Designing a minibinder against a nucleotidyltransferase domain

The target was a nucleotidyltransferase domain-containing protein from the DPANN group of archaea.

Target sequence: MVQKTAQIKNLELATKFKKKIGKSIDLDRFILFGSRAGSGFRQDSDFDLLIISKDFEKIPWYKRAGRFYLMWDEDYPLEILCYTPEEIERRKGKVGIISEAMQKGVEI

Starting binder, 80 residues: NEKKELRRFRVELKNLKHMKRQVEEDDDDDDDKEKILAYLTKIIDEGERVLKSGDMDEIREFKKEYSDSKILDFLENPNQ

Co-folded model of the target and the binder:
Amino acid sequence: MVQKTAQIKNLELATKFKKKIGKSIDLDRFILFGSRAGSGFRQDSDFDLLIISKDFEKIPWYKRAGRFYLMWDEDYPLEILCYTPEEIERRKGKVGIISEAMQKGVEI
Amino acid sequence: NEKKELRRFRVELKNLKHMKRQVEEDDDDDDDKEKILAYLTKIIDEGERVLKSGDMDEIREFKKEYSDSKILDFLENPNQ
Repeated sequence: MVQKTAQIKNLELATKFKKKIGKSIDLDRFILFGSRAGSGFRQDSDFDLLIISKDFEKIPWYKRAGRFYLMWDEDYPLEILCYTPEEIERRKGKVGIISEAMQKGVEI
Repeated sequence: NEKKELRRFRVELKNLKHMKRQVEEDDDDDDDKEKILAYLTKIIDEGERVLKSGDMDEIREFKKEYSDSKILDFLENPNQ
């Protein structure tokens, strides 16, 4: 019961953030992954987010996330991965954090 | 209230560390990348020193010098 309520809060916070950033970019997909997508998270666990948008196409990978970190106003650590749909397709089938997020994450 | 400020500061430093890691992991040889990496390293090192000091005045001065808007401005235009 208590753990289930905490998982619902994680989804609510991620959904709130999706709506906030969606005002500035066209989102193709938005995925919560890592421990907060499941049940084994701690109060100080990261929110791990995979953001997929074609709007990143002309922005170097390392420059994509900065303003989104600044839009996050929650007192939880955040990790944001920003990719285009094409970049995700090229990474399909490779072992790594993208494959984990796509297989085990919760699409918001 | 000081506990809340410290918690927020720790979160902010952790987020800067995540940004730095993302820059490090990029394979591109972009001139801006080296400048951004050096900048984030400097901020993180100073932030860790300030956090270890436990001095709330130093923490508040750090936040004024490295405000969110100043950090974002550098990340978007590191050649200025």

The site comprised a target helix bearing Trp61, Tyr62, Lys63, Tyr69 and Leu70, an acidic loop around Asp75, a strand from Leu78 to Ile80, and nearby Asp46. Nothing was assayed: all structures and effects on binding were predicted by a model. Each variant was built on the incumbent, the best design so far, and compared with it. Below, replaced residues always belong to the binder, and the residues they touch belong to the target.

Variant 1. M19K + L72A replaced Met19 in the first helix, which lay against Tyr69, and Leu72 in the fourth, which rested on Arg67 and Leu70. Owing to this pair, the predicted complex weakened greatly. No reliable binding arrangement emerged. Adding a charge and shortening a leucine may both have spoiled the nonpolar contact with the target helix.

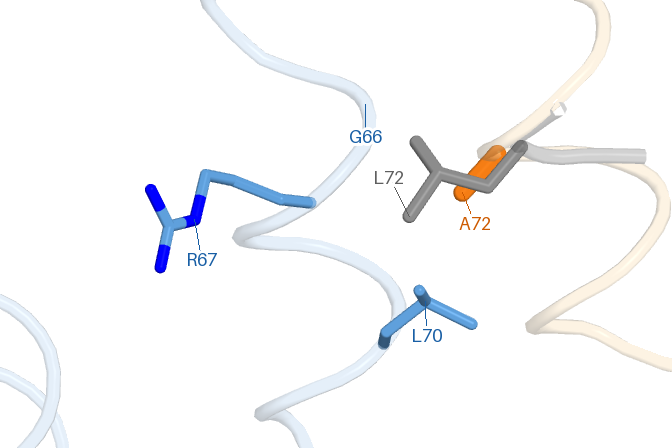
L72A beside the target's Gly66, Arg67 and Leu70, with the old side chain gray, the new one orange and target residues blue. The close-ups each come from a single predicted structure, whose polar contacts are dashed; the text goes by what most predictions agree on, which may be fewer bonds.

Variant 2. K14L + L72P changed Leu72 together with first-helix Lys14, which formed a salt bridge with Asp46 and touched Pro77. Swapping them in gave a weaker predicted binder, whose position on the target was uncertain. Leucine cannot pair with an aspartate's charge, and proline tends to disrupt helices, so either could have been responsible.

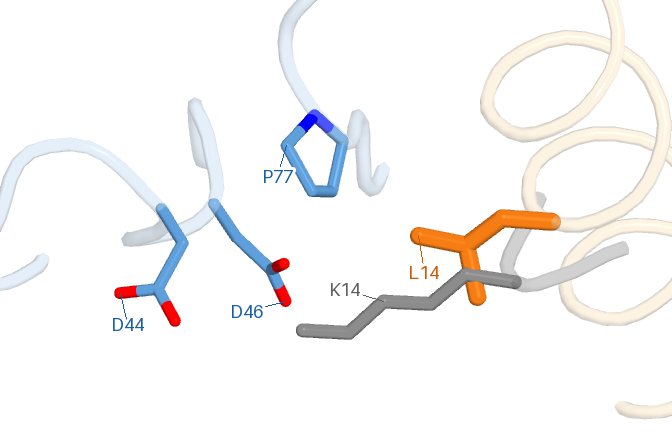
K14L with the target's Asp44, Asp46 and Pro77.

Variant 3. Q22D + E25Q altered the end of the first helix, where both old residues touched Trp61 and Gln22 also hydrogen-bonded to the Ile80 backbone. Following these replacements, the binder was predicted to bind more tightly, and it became the incumbent. Asp22 still met Trp61 but lacked the Ile80 bond, Gln25 only grazed Trp61, and the binder's Ile36 left Tyr62. These contacts did not explain the gain.

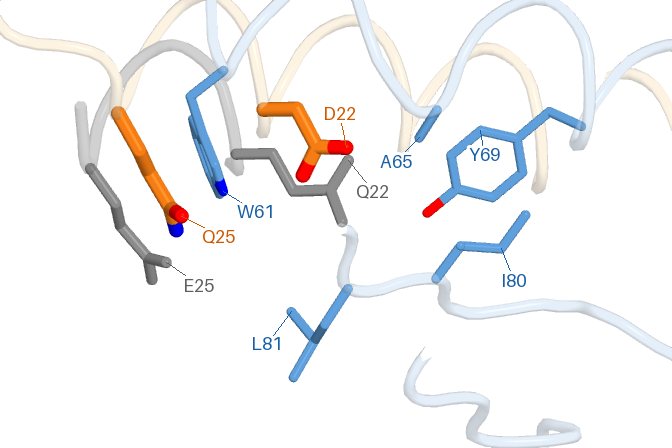
Q22D + E25Q with the target's Trp61, Ala65, Tyr69, Ile80 and Leu81.

Variant 4. K14W + Q25W put tryptophans in place of Lys14, the partner of Asp46, and Gln25, at the edge of Trp61. With these, the modelled complex weakened sharply, and no dependable placement was found. Loss of the salt bridge, crowding by the large rings, or both could have been the cause.

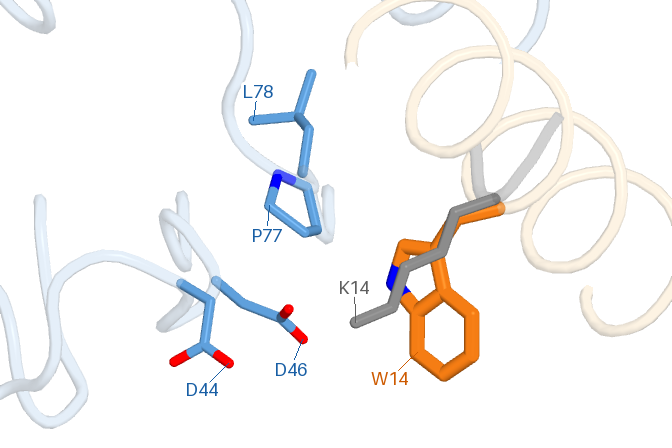
K14W with the target's Asp44, Asp46, Pro77 and Leu78.

Variant 5. H18M + D30S replaced first-helix His18, which touched Tyr69 and hydrogen-bonded to Glu79 and the Leu78 backbone, and loop residue Asp30, which hydrogen-bonded to Tyr62. The swap left a weaker predicted binder. Met18 lay on Tyr69 and Glu79 without hydrogen bonds, while Ser30 made no lasting contact. The binder's Lys33 also left Tyr62, although Ile36 returned to it, so a looser hold on that ring may have contributed.

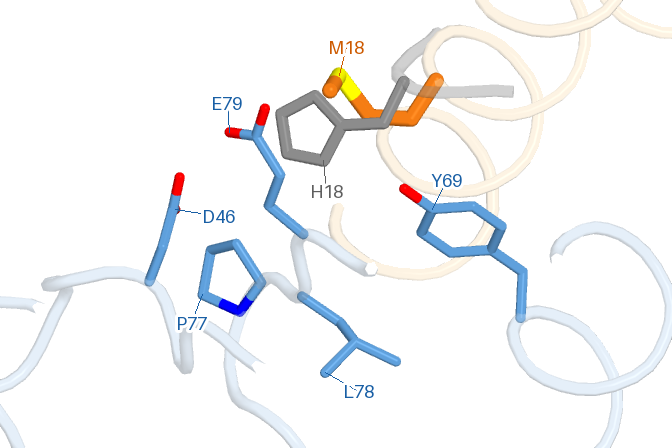
H18M with the target's Asp46, Tyr69, Pro77, Leu78 and Glu79.

Variant 6. R8H + Q25K changed Gln25, beside Trp61, and first-helix Arg8, which paired with Asp75 and hydrogen-bonded to the Asp73 backbone. Afterwards, the binder was expected to bind about as tightly as the incumbent, which was retained. His8 touched Asp73 and hydrogen-bonded to Asp75, and Lys25 rested on Trp61. These contacts perhaps made up for the lost salt bridge.

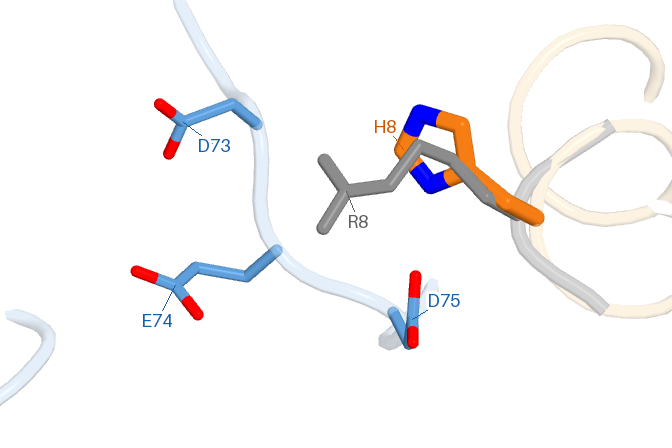
R8H with the target's Asp73, Glu74 and Asp75.

Variant 7. D32E + D68N replaced second-helix Asp32, which formed a salt bridge with Lys63, and fourth-helix Asp68, which lay on Leu70. Owing to these changes, the predicted complex strengthened greatly, and both were carried forward. Glu32 kept the bridge, and Asn68 added a hydrogen bond to the Leu70 backbone. Elsewhere, the binder's Met19 reached Leu70, and Arg8 traded its backbone bond to Asp73 for a salt bridge. An amide can donate a hydrogen bond where a carboxylate cannot, which plausibly helped, as may glutamate's longer reach.

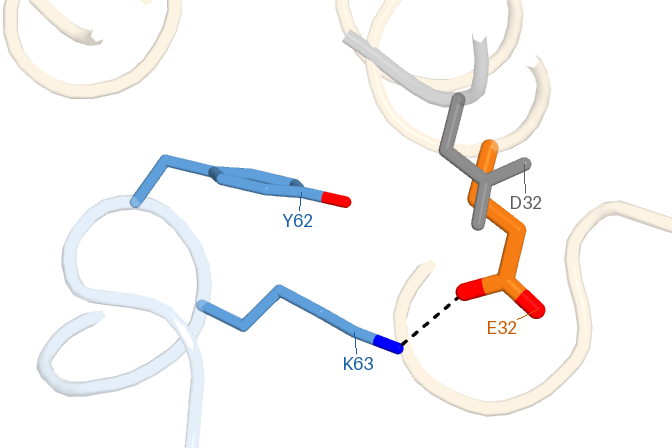
D32E with the target's Tyr62 and Lys63.

Variant 8. V23M + Q25H + D26E changed Val23, which touched Tyr62, Gln25, which brushed Trp61, and loop residue Asp26, which lay on Tyr62 and hydrogen-bonded to its backbone. Swapping these in produced a weaker predicted binder. Met23 stayed on Tyr62 and His25 met Trp61, but Glu26 left Tyr62 and only skimmed Trp61. Despite some new contacts elsewhere, the longer side chains may have fitted this aromatic corner poorly.

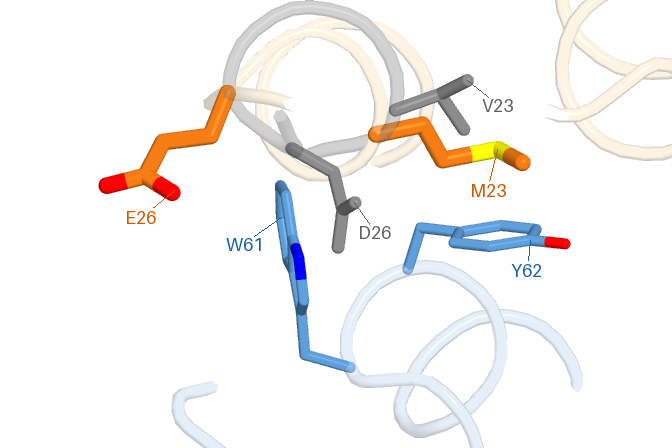
V23M + D26E with the target's Trp61 and Tyr62.

Variant 9. H18A + D26S + K33R replaced His18, which met Tyr69 and the Leu78 backbone, along with Asp26 and second-helix Lys33, which both touched and hydrogen-bonded to Tyr62. Following this, the binder was predicted to hold the target more tightly and became the incumbent. Ala18 and Ser26 kept their ring contacts without the hydrogen bonds, Arg33 behaved like the lysine, and the binder's Asp28 reached Tyr62. Smaller side chains at 18 and 26 possibly allowed a closer fit, though no replacement was tested alone.

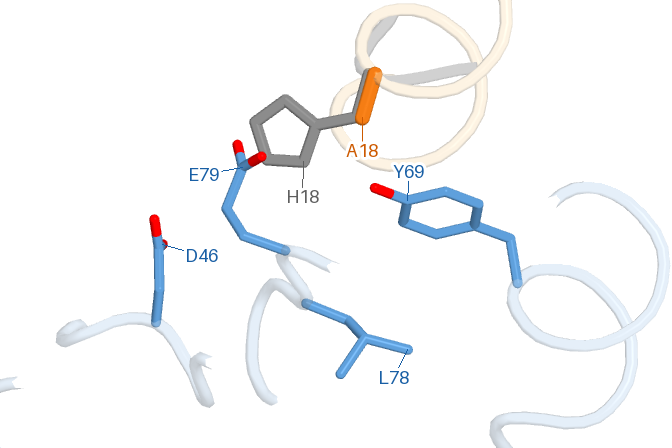
H18A with the target's Asp46, Tyr69, Leu78 and Glu79.

Variant 10. R7F + I71V changed first-helix Arg7, in faint contact with Gln43 and Asp75, and fourth-helix Ile71, which lay on Leu70. With this pair, the computed complex weakened. Phe7 rested on Asp75 and Val71 still met Leu70, but the binder's Arg8 lost its salt bridge to Asp73. The acidic loop probably suited a positive charge better than a phenyl ring, and valine offered Leu70 less surface.

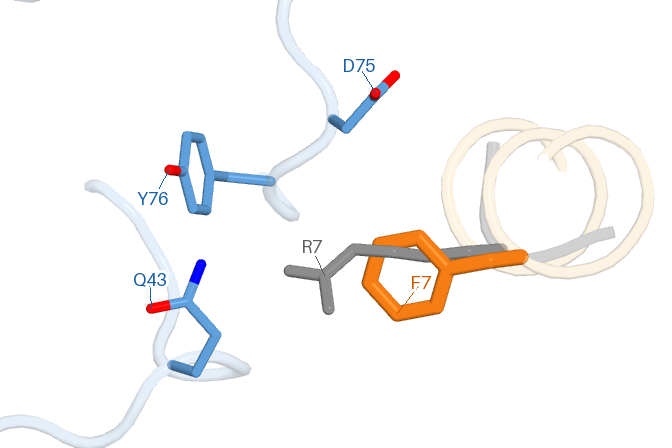
R7F with the target's Gln43, Asp75 and Tyr76.

Variant 11. S26A + E32W replaced Ser26, on Tyr62, and Glu32, the charged partner of Lys63. The swap yielded a much weaker predicted binder. Ala26 remained on Tyr62, Trp32 lay against Lys63 without a salt bridge, and the binder's Val23 lost Tyr62. Exchanging a charge pair for bulk seemed the likelier cause, though the missing serine hydroxyl may also have mattered.

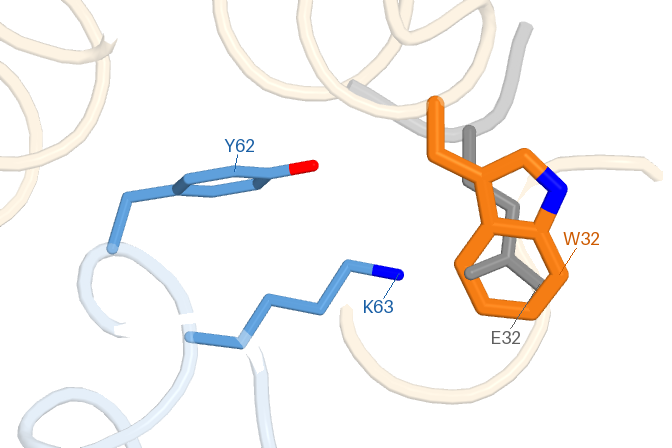
E32W with the target's Tyr62 and Lys63.

Variant 12. Q25K + E32L + R33V changed Gln25 on Trp61, Glu32 opposite Lys63, and Arg33, which lay on Tyr62 and bonded to it through the backbone. Following these, the binder was expected to bind less tightly. Lys25 touched Trp61, and Leu32 and Val33 both met Tyr62, but the salt bridge and backbone bond were gone. Since Q25K had appeared in variant 6 without evident harm, the nonpolar replacements were the likelier cause.

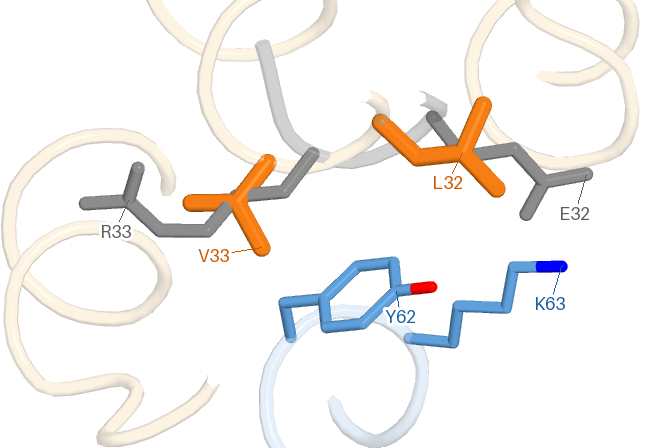
E32L + R33V with the target's Tyr62 and Lys63.

Variant 13. K4R + R21I + D30Y replaced first-helix residues Lys4, which grazed Asp75, and Arg21, which paired with Glu79, as well as Asp30, hydrogen-bonded to Tyr62. Owing to this set, the predicted complex weakened greatly. Arg4 gained a salt bridge to Asp75, but Ile21 made no stable contact, Tyr30 touched Tyr62 without a hydrogen bond, and the binder's Arg8 lost its bridge to Asp73. The polar losses apparently outweighed the gain.

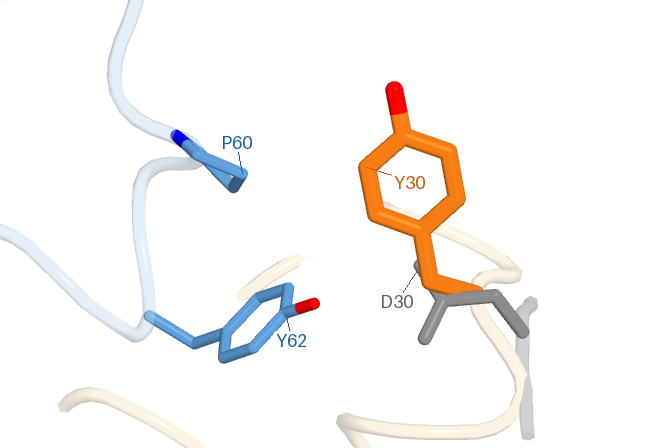
D30Y with the target's Pro60 and Tyr62.

Variant 14. N68W + L72V changed Asn68, hydrogen-bonded to the Leu70 backbone, and Leu72, on Arg67 and Leu70. Swapping them in gave a far weaker predicted binder. Both new residues kept the same neighbors, but Trp68 lacked the hydrogen bond. That loss may have mattered, as may valine's shorter reach and poorer fit in a helix.

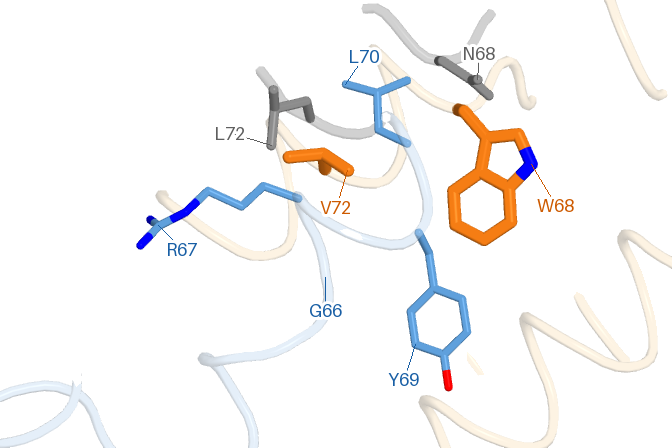
N68W + L72V with the target's Gly66, Arg67, Tyr69 and Leu70.

Variant 15. K14M + N68I replaced Lys14, paired with Asp46, and Asn68, bonded to Leu70. After this, the binder was predicted to bind less tightly. Met14 kept Pro77 but not the salt bridge, and Ile68 hardly reached Leu70. Methionine resembles lysine in shape, so the result suggested a need for the charge at 14, the amide at 68, or both.

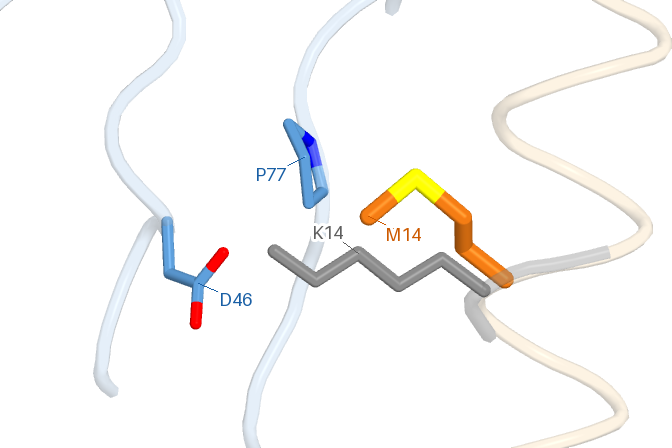
K14M with the target's Asp46 and Pro77.

Variant 16. N15Y + A18I enlarged two first-helix residues that touched Tyr69, of which Asn15 also hydrogen-bonded to the Leu78 backbone. With these, the modelled complex weakened sharply. Ile18 stayed on Tyr69, while Tyr15 met Tyr69, Trp72 and Leu78 and bonded to the Tyr76 and Leu78 backbones. However, the binder's Val11 left Asp75 and Tyr76, and Arg8 lost its bridge to Asp73. The added bulk probably shifted the helix away from the acidic loop.

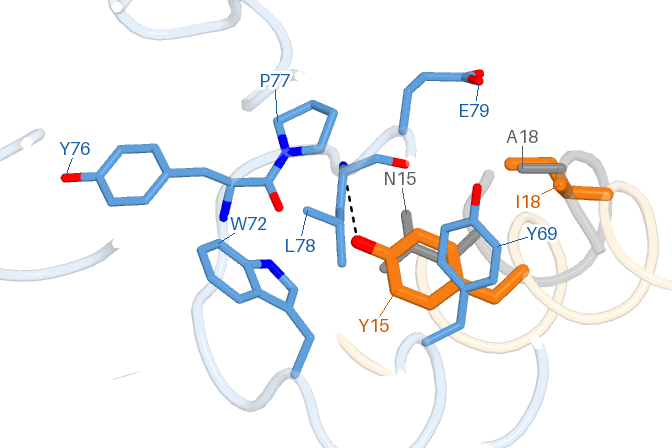
N15Y + A18I with the target's Tyr69, Trp72, Tyr76, Pro77, Leu78 and Glu79.

Variant 17. D27P + D30T changed loop residues Asp27, which had no lasting target contact, and Asp30, hydrogen-bonded to Tyr62. The swap produced a stronger predicted binder, which became the incumbent. Pro27 lay on Trp61, and Thr30 kept the Tyr62 bond that serine and tyrosine had lost. The binder's Asp22 and Ser26 also engaged Trp61, and Glu32 hydrogen-bonded to Tyr62, though Asn15 left Tyr69. Proline may have stiffened the loop while giving the tryptophan a nonpolar partner.

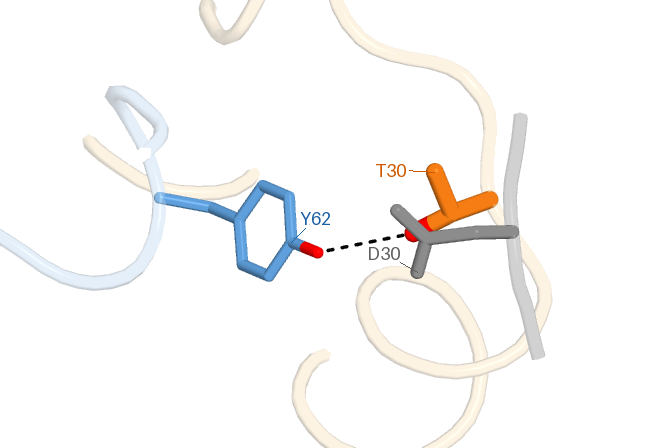
D30T with the target's Tyr62.

Variant 18. V11W + N15W replaced first-helix Val11, nestled against Asp75, Tyr76 and Pro77, and Asn15, bonded to the Leu78 backbone. Following this, the binder was expected to bind far less tightly. Trp11 retained only Pro77, and Trp15 touched Tyr69, Trp72 and Leu78 without the hydrogen bond. The binder's Arg8 lost its salt bridges to Asp73 and Asp75, again suggesting that large rings displaced the helix.

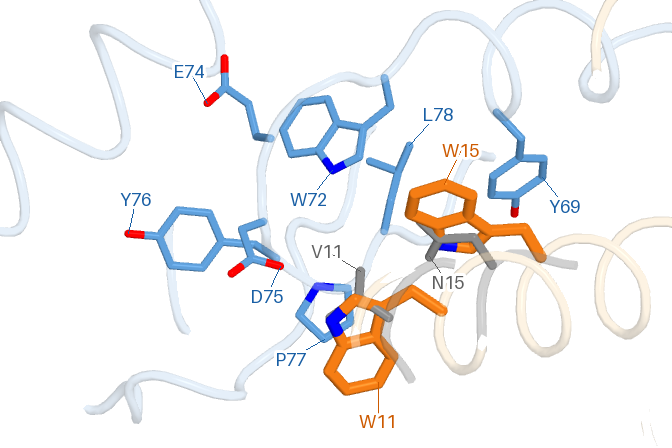
V11W + N15W with the target's Tyr69, Trp72, Glu74, Asp75, Tyr76, Pro77 and Leu78.

Variant 19. D22P + R33Q + L75A changed Asp22, whose backbone bonded to Trp61, Arg33, on Tyr62, and fourth-helix Leu75, on Gly66. Owing to these, the predicted complex weakened greatly. Pro22 touched Trp61 without the bond, Gln33 stayed on Tyr62, and Ala75 left Gly66 and just brushed Lys63. The binder's Ser26 and Pro27 both lost Trp61. Proline may have distorted the helix leading into the loop, and alanine was probably too short to cover the glycine.

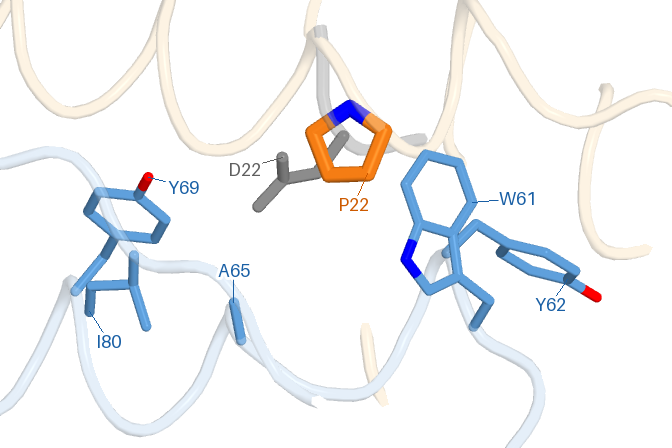
D22P with the target's Trp61, Tyr62, Ala65, Tyr69 and Ile80.

The best design overall was variant 17, carrying H18A + Q22D + E25Q + D26S + D27P + D30T + D32E + K33R + D68N. It was predicted to bind far better than the starting design, with a confidently modelled interface.

Final binder: NEKKELRRFRVELKNLKAMKRDVEQSPDDTDEREKILAYLTKIIDEGERVLKSGDMDEIREFKKEYSNSKILDFLENPNQ

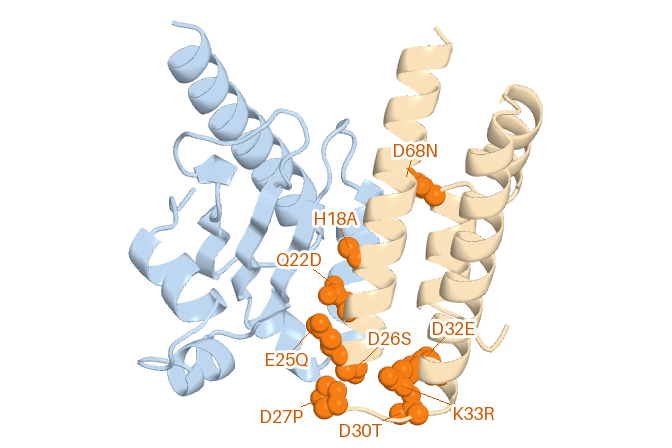
The whole final complex, with the target pale blue, the binder pale orange and side chains that differ from the start as orange spheres.

What this target wanted had to be inferred, because replacements always came in groups. Along the binder's first helix, the predictions favored positive side chains facing the target's acids: Arg7 and Arg8 at the Asp73 to Asp75 loop, Lys14 at Asp46 and Arg21 at Glu79, although histidine appeared tolerable at 8. Between them, they favored compact residues, with Val11 against Pro77, Asn15 bonding to the Leu78 backbone and Ala18 on Tyr69.

Around the target's Trp61 and Tyr62, the predictions favored Asp22, Val23, Ser26 and Pro27, a hydrogen-bonding Thr30, and a long basic residue at 33. The target's Lys63 was best met by an acid, Glu32. The patch from Gly66 to Leu70 suited nonpolar Met19, Ile71, Leu72 and Leu75, with Asn68 bonding to the target backbone.

The predictions argued against large rings at binder positions 11, 14, 15, 32 and 68, nonpolar replacements for salt-bridging residues, shortening the fourth helix's nonpolar side chains, and proline within helices. They favored a close fit with matched charges over added bulk, even when the bulk touched more of the target.